A glutamate lies among the largely nonpolar side chains of a helical face on the target, the sporulation initiation factor Spo0A C-terminal domain-containing protein from a Clostridiales bacterium. A 94-residue minibinder was modelled against this face, which it met mainly through its second and fourth helices. All structures and binding effects described here were computed, and none was measured.

Target sequence: MHMRNSYATAVSLGGNTSKCGYSYLASSGEIIVGLGYFPRNELNEKVYKPVAAIYRTKPHLVAREIARAVEEIWEHGDRERLRDVLGHKIIDKPTPAEVMQALANYIAEGERVIM

Starting binder sequence: SETFKQFIEDVRRELREEIDEAKDPRQVIIAILAAARIARERAKELKRRGELDVDAIMEEIKKLLKELLPPGIEVSPEFLETVRRFFENVKKEN

Here is the predicted structure of the unmutated complex.
């Protein structure tokens, strides 16, 4: 039994959590943990395409909505919670890739750190 | 084998727990992904014993999903390929 729910973690970051990018972000975190590594140069093939297939949309729209969710978290979300999930102090707005990687590490905590 | 049977029972339990916590169809899909990644960690024992058979695992997962998924929720071939990758990556690791 894992201790951390990916969707609950994503929405805990705050902002307008009804945006579909929050579900995409949660799914991306699960996929990255399941892959066992962060596919830095393969995000479209290994993350965005699978998420797009799940939600019946296009990979570029998945990427866009994740980026919009990260913007929403930064502008209107809980900075303390974001710091907890990222695991370090925040100076500048994190990139979508940084948030996806951090979420994956966060939900895998107590199992294995990948990336 | 008994190790494989126990593995499948663990996967069933994980899937049921995750799906029962889901509140809408999107969360059901995320729940399946969560159960699959947890199952991937358990599959490492099958690999250590020389019993990791990804095709067999995927056939059992398809049966479990048919049994456990709420009505009206279907998974695509692309989704199943994503889940298969989780177990294929265990096979490739040293």
């Amino acid at each position: 039994m894992h201790m951390r729910n990916s969707y609950a973690t994503a929405v805990s970051l705050g902002g307008n959590t009804s945006k579909c990018g929050y579900s995409y972000l949660a799914s991306s975190g699960e996929i990255i943990v399941g892959l066992g590594y962060f596919p830095r140069n393969e995000l479209n093939e290994k993350v965005y395409k699978p998420v797009a297939a799940i939600y019946r949309t296009k990979p570029h729209l998945v990427a866009r909505e994740i980026a919009r969710a990260v913007e929403e978290i930064w502008e209107h979300g809980d900075r303390e919670r974001l710091r907890d999930v990222l695991g370090h102090k925040i100076i500048d707005k994190p990139t979508p890739a940084e948030v996806m990687q951090a979420l994956a590490n966060y939900i895998a905590e107590g199992e294995r750190v990948i990336m | 084998s008994e190790t494989f049977k126990q593995f499948i029972e663990d996967v069933r339990r994980e899937l049921r727990e995750e799906i029962d916590e889901a509140k809408d169809p999107r969360q059901v899909i995320i729940a399946i992904l969560a159960a699959a990644r947890i199952a991937r960690e358990r599959a490492k024992e099958l690999k250590r014993r020389g019993e990791l058979d990804v095709d067999a695992i995927m056939e059992e997962i398809k049966k479990l999903l048919k049994e456990l998924l709420p009505p009206g929720i279907e998974v695509s071939p692309e989704f199943l390929e994503t889940v298969r990758r989780f177990f294929e990556n265990v096979k490739k690791e040293n």

The first variant, p.Ile29Thr, altered a residue in the binder's second helix that rested against target Ile54. It was predicted to diminish binding. Threonine still reached Ile54, and binder Arg37 added a contact with target Glu111, but the smaller, more polar side chain probably covered the isoleucine less well. The starting design remained the current lead.

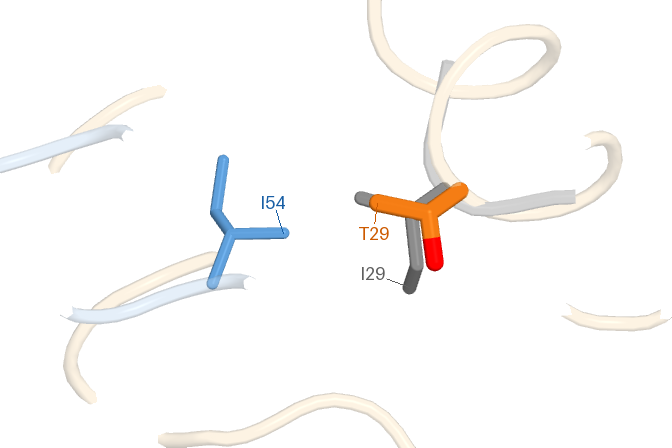
The edit p.Ile29Thr beside target Ile54, with the old side chain in gray, the new one in orange and target residues in blue. Dashes in these pictures mark polar contacts in a single prediction; a bond that most other predictions lack is treated as absent in the text.

Next came p.Glu41Gly/p.Glu78Pro. Binder Glu41, in the second helix, had only grazed target Glu111, while Glu78, in the fourth, lay against target Ala53. This variant was expected to be a stronger binder and became the current lead. Gly41 made no lasting contact, and Pro78 stayed on Ala53. Binder Arg26 and Ile30 now reached target Ser23, and Ile29 reached target Tyr55. Removing an acid near Glu111 may have eased repulsion, and proline may have suited the nonpolar alanine, but neither edit was tested alone.

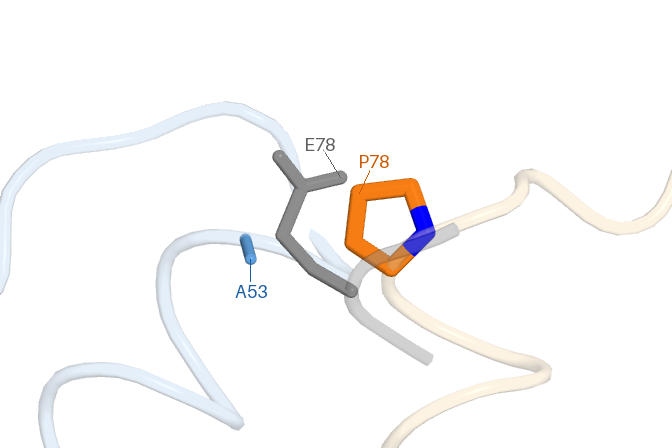
The edit p.Glu78Pro beside target Ala53.

In p.Leu33Met/p.Phe86Gly, two hydrophobic binder residues changed. Leu33 had nestled among target Ser27, Glu30, Ile31 and Ile54, and Phe86 had covered target Ile31 and Gly34. The pair was predicted to diminish binding. Methionine kept the leucine's partners except Ile31, and glycine lost steady touch with the target. Binder Arg37 and Asn89 formed new hydrogen bonds to the target backbone, while Arg40 let go of Gly34. Uncovering Ile31 from both sides plausibly outweighed the gains.

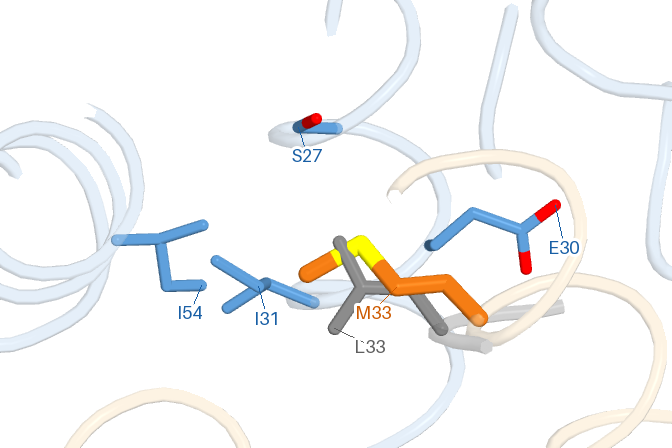
The edit p.Leu33Met among target Ser27, Glu30, Ile31 and Ile54.

Binder Arg37, changed in p.Arg37Lys, formed a salt bridge with target Glu30 and leaned on target Val33 and Ile107. The lysine variant was expected to be a much weaker binder, and no reliable bound arrangement emerged. Positive charge alone was apparently insufficient. Arginine's flat guanidinium group can donate several hydrogen bonds while lying against nonpolar neighbours, a combination lysine reproduces poorly.

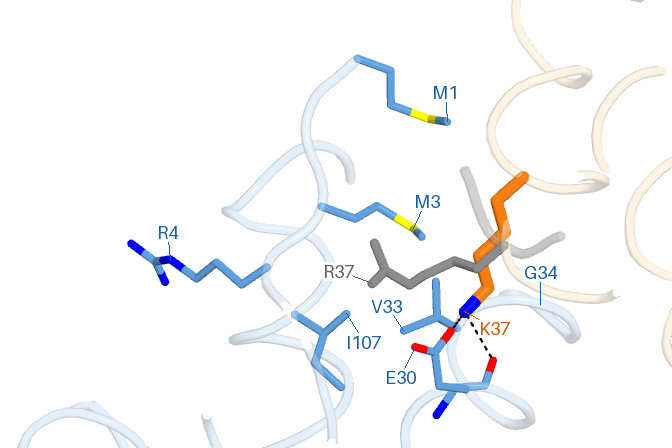
The edit p.Arg37Lys near target Glu30, Val33 and Ile107.

The variant p.Ala34Arg enlarged a second-helix residue that only brushed target Glu30. It was predicted to diminish binding. The new arginine touched Glu30 without forming a salt bridge, while binder Arg37 lost target Ile107 and binder Thr82 lost target Ile54. The added bulk may have crowded the existing interface.

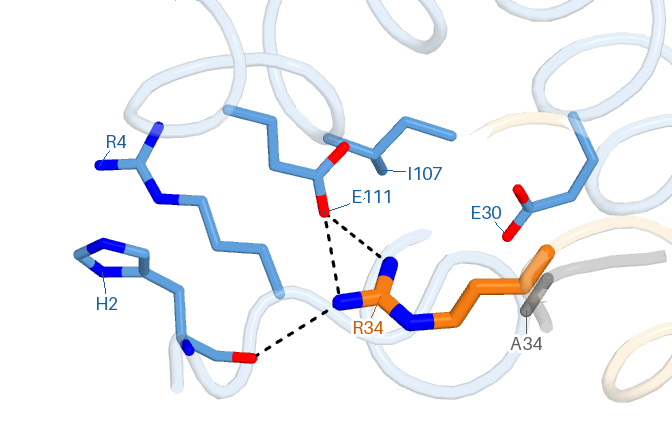
The edit p.Ala34Arg near target Glu30, Ile107 and Glu111.

With p.Leu33Lys/p.Phe86Glu, charges replaced the binder leucine and phenylalanine that shared target Ile31. A far weaker binder was expected, and the complex could not be modelled with confidence. Burying charges against an isoleucine would cost them their hydration, a likely explanation, although the two contributions could not be separated.

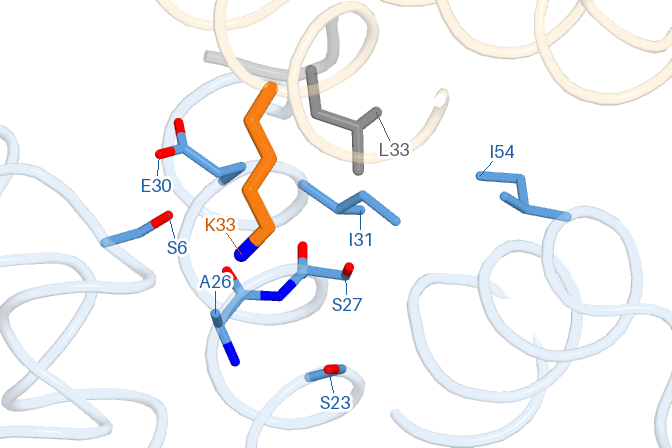
The edit p.Leu33Lys, laid onto the earlier design's pose, among target Ser27, Glu30, Ile31 and Ile54.

In the binder's fourth helix, p.Phe79Leu exchanged an aromatic ring resting on target Ile54 for a branched aliphatic group. It was predicted to boost binding, and the variant became the current lead. Leucine held the contact, and binder Pro78 now reached Ile54 too, though Leu33 no longer did. Binder Asn89 gained a hydrogen bond to the backbone of target Gly34. A smaller hydrophobe perhaps let this helix settle more snugly.

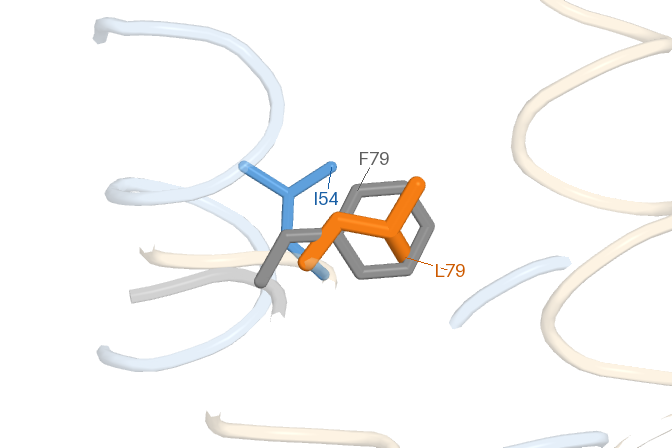
The edit p.Phe79Leu beside target Ile54.

The variant p.Arg37Met placed an uncharged chain where the binder's arginine paired with target Glu30 and touched Val33 and Ile107. Binding was predicted to diminish sharply, with no dependable placement of the binder. Methionine offered nonpolar surface but no partner for the carboxylate. Together with the lysine result, this suggested that the site needed both arginine's charge and its shape.

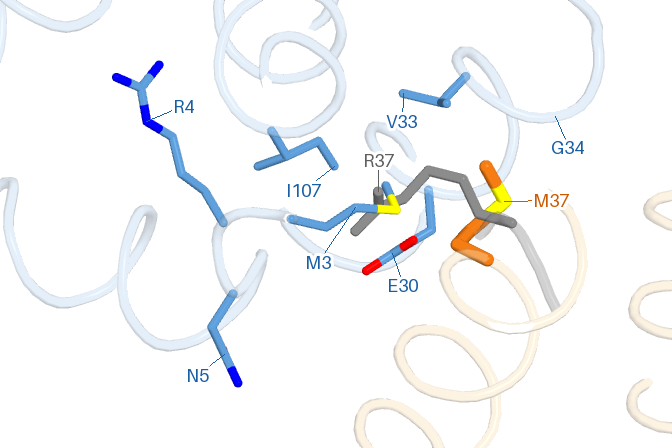
The edit p.Arg37Met near target Glu30, Val33 and Ile107.

Binder Arg40, the subject of p.Arg40Gln, lay against target Gly34 and hydrogen-bonded to its backbone. In the starting model it had also been close to target Arg112. The glutamine variant was expected to be a stronger binder and took over as the current lead. Gln40 preserved both interactions with Gly34 and added a hydrogen bond to Arg112. Binder Ile38 picked up target Met3, although binder Lys44 came near the like charge of Arg112. A neutral amide can both donate and accept hydrogen bonds, which probably suited a position between the backbone and a cation.

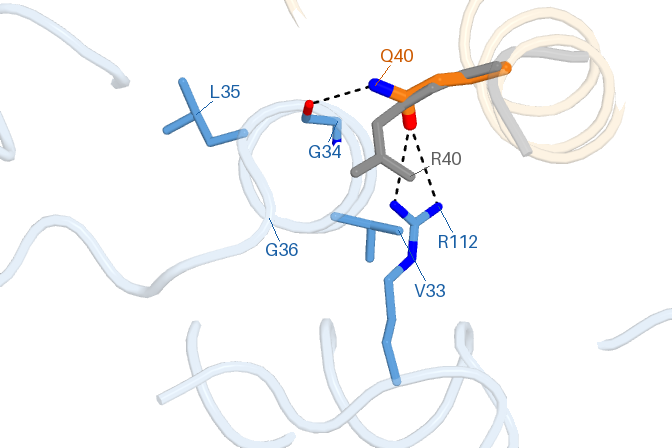
The edit p.Arg40Gln near target Gly34 and Arg112.

The same amide was introduced by p.Phe86Gln, replacing the binder ring that covered target Ile31 and Gly34. This variant was expected to be a far weaker binder, and its bound position was uncertain. Glycine leaves a flat, open spot on a helix, which a phenyl ring can cover well. Glutamine presumably could not, and it also brought polar atoms up to Ile31. This single edit showed that position 86 mattered in its own right.

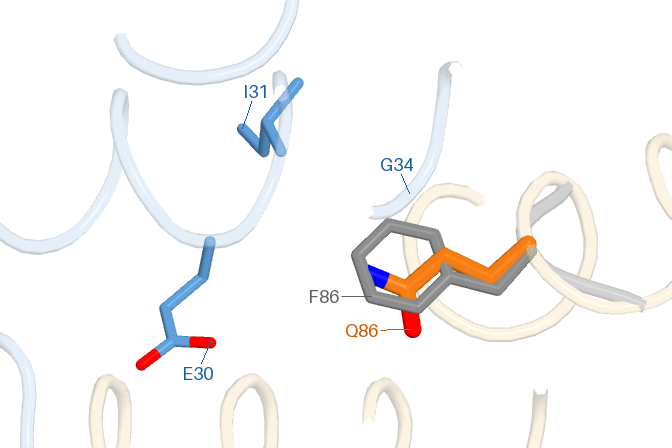
The edit p.Phe86Gln, laid onto the earlier design's pose, near target Glu30, Ile31 and Gly34.

In the binder's first helix, p.Glu18Tyr replaced a glutamate hydrogen-bonded to target Asn5. Predicted binding was essentially unchanged, and the current lead stood. Tyrosine lay against Asn5 without the hydrogen bond, suggesting that this loop at the target's N-terminus accepted either kind of contact.

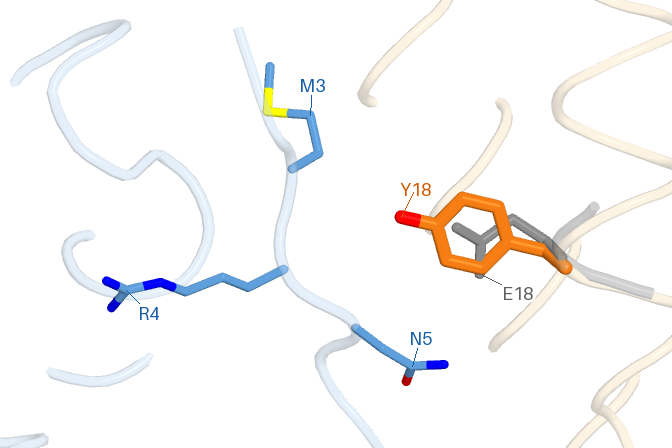
The edit p.Glu18Tyr near target Met3, Arg4 and Asn5.

Binder Thr82, changed in p.Thr82Pro, spanned target Ile31 and Ile54 from the fourth helix. The edit was predicted to diminish binding greatly, and no trustworthy complex was obtained. Proline lacks the backbone NH that a helix uses for hydrogen bonding. Position 78, nearer the helix's start, had accommodated it, but one turn further along it probably distorted the segment presenting Leu79 and Phe86.

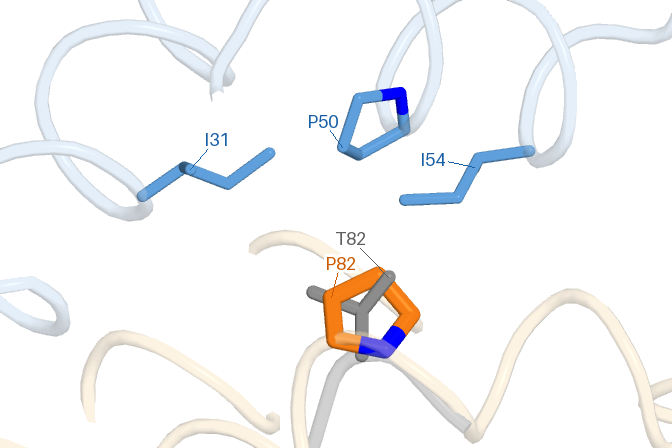
The edit p.Thr82Pro, laid onto the earlier design's pose, near target Ile31, Pro50 and Ile54.

The variant p.Leu79Asn put a polar side chain of similar size in place of the binder leucine on target Ile54. It was expected to be a much weaker binder. Asparagine still touched Ile54, but the binder shifted on the target, and its Glu18 lost the hydrogen bond to target Asn5. Proximity to Ile54 seemed to be worth little without a hydrophobic surface to offer it.

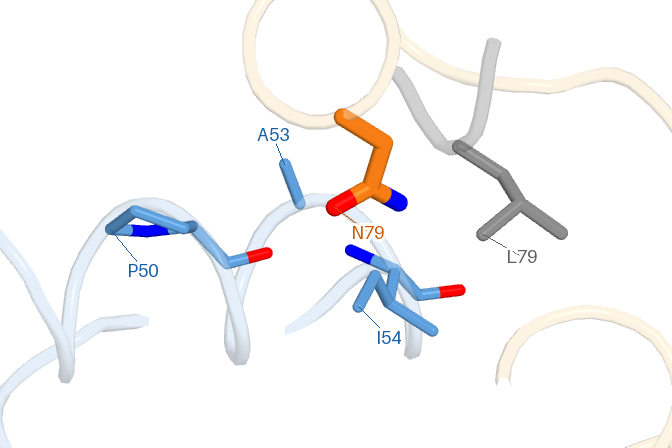
The edit p.Leu79Asn near target Pro50, Ala53 and Ile54.

With p.Leu79Lys, the same leucine on target Ile54 gave way to a long, charged side chain. A large drop in binding was predicted, and the modelling settled on no convincing complex. Lysine's methylene groups apparently could not make up for bringing a charge to this nonpolar patch.

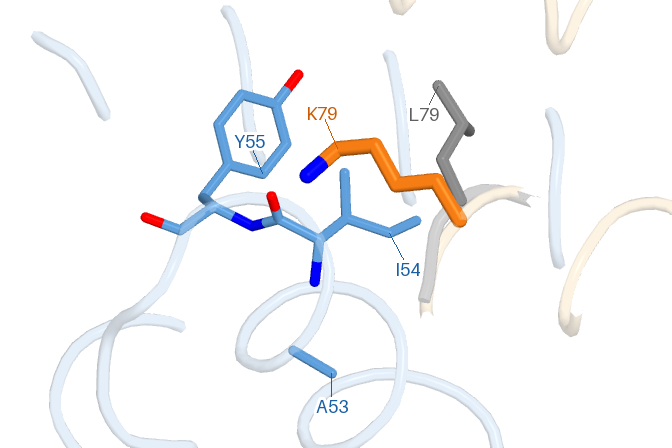
The edit p.Leu79Lys, laid onto the earlier design's pose, near target Ala53, Ile54 and Tyr55.

A charge reversal, p.Glu17Lys, changed a first-helix residue that made only glancing contact with target Met3. The variant was expected to bind about as well as the current lead, which was retained. Lysine lay against target His2, and this peripheral position was probably exposed enough to tolerate either charge.

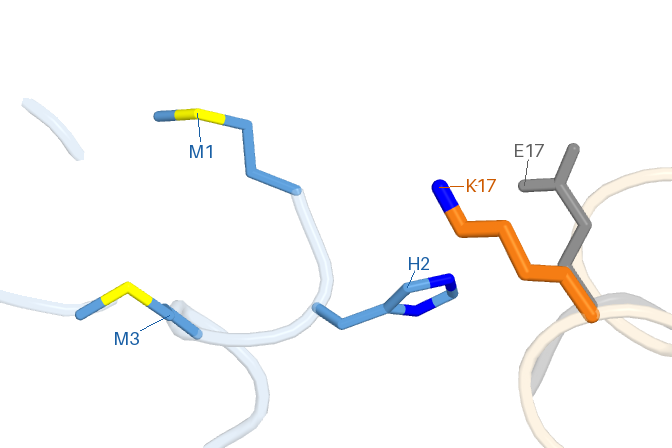
The edit p.Glu17Lys near target Met1, His2 and Met3.

In p.Gln27Tyr/p.Gln40Tyr, two binder glutamines became aromatic. Gln27 had rested on target Tyr7, while Gln40 had linked target Gly34 and Arg112. The pair was predicted to diminish binding markedly. Tyr27 kept its contact and added a hydrogen bond to Tyr7, and binder Glu93 formed a salt bridge with Arg112. However, Tyr40 merely lay against Arg112, giving up Gly34 and the glutamine's hydrogen bonds. Binder Arg26 lost target Ser23 and Tyr55, and binder Glu18 lost target Asn5. The larger rings may have unseated the second helix, but neither could be blamed individually.

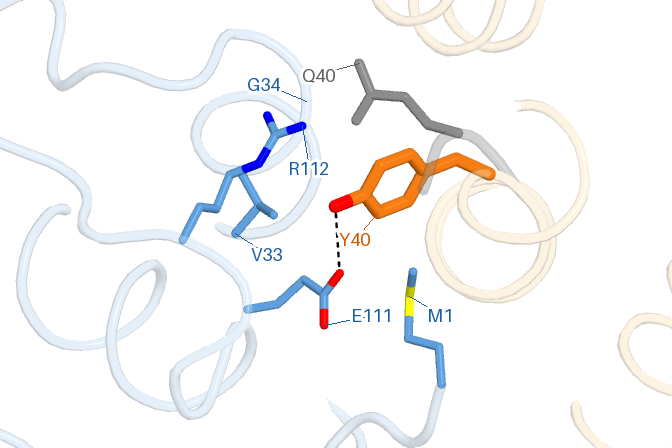
The edit p.Gln40Tyr near target Val33, Gly34 and Arg112.

The best design overall carried p.Arg40Gln/p.Glu41Gly/p.Glu78Pro/p.Phe79Leu. It had a confidently modelled interface and was expected to be a far stronger binder than the starting design.

Final binder sequence: SETFKQFIEDVRRELREEIDEAKDPRQVIIAILAAARIAQGRAKELKRRGELDVDAIMEEIKKLLKELLPPGIEVSPPLLETVRRFFENVKKEN

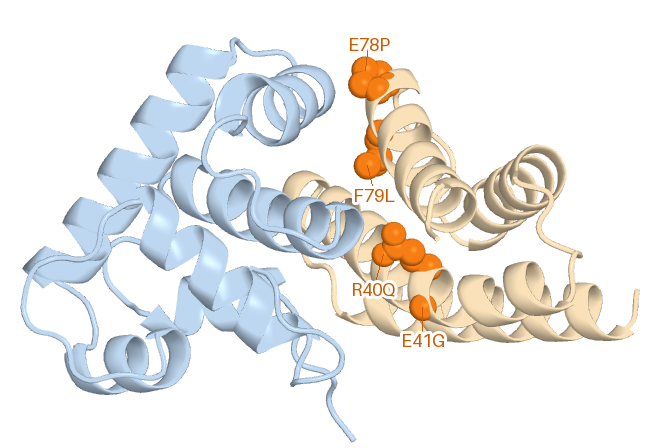
The whole final complex, with the target in pale blue, the binder in pale orange and side chains that differ from the start as orange spheres.

For this target, the predictions favored an arginine at binder position 37, paired with target Glu30 and supported by Val33 and Ile107, with a small neighbour at position 34. Around it they favored hydrophobic cover: Ile29 and Leu79 on target Ile54, Phe86 over target Ile31 and Gly34, and probably Leu33, which was never changed alone. Position 82 appeared to need a helix-compatible residue such as threonine, and position 40 a neutral amide able to bond with both target Gly34 and Arg112. Binder Gly41 and Pro78 were supported only as a pair, while positions 17 and 18 tolerated the changes tried. The features to avoid, by these predictions, were polar or charged replacements for the hydrophobes on the target's isoleucines, lysine or methionine in place of Arg37, extra bulk at position 34, proline within the fourth helix at position 82, and tyrosines at 27 and 40 together.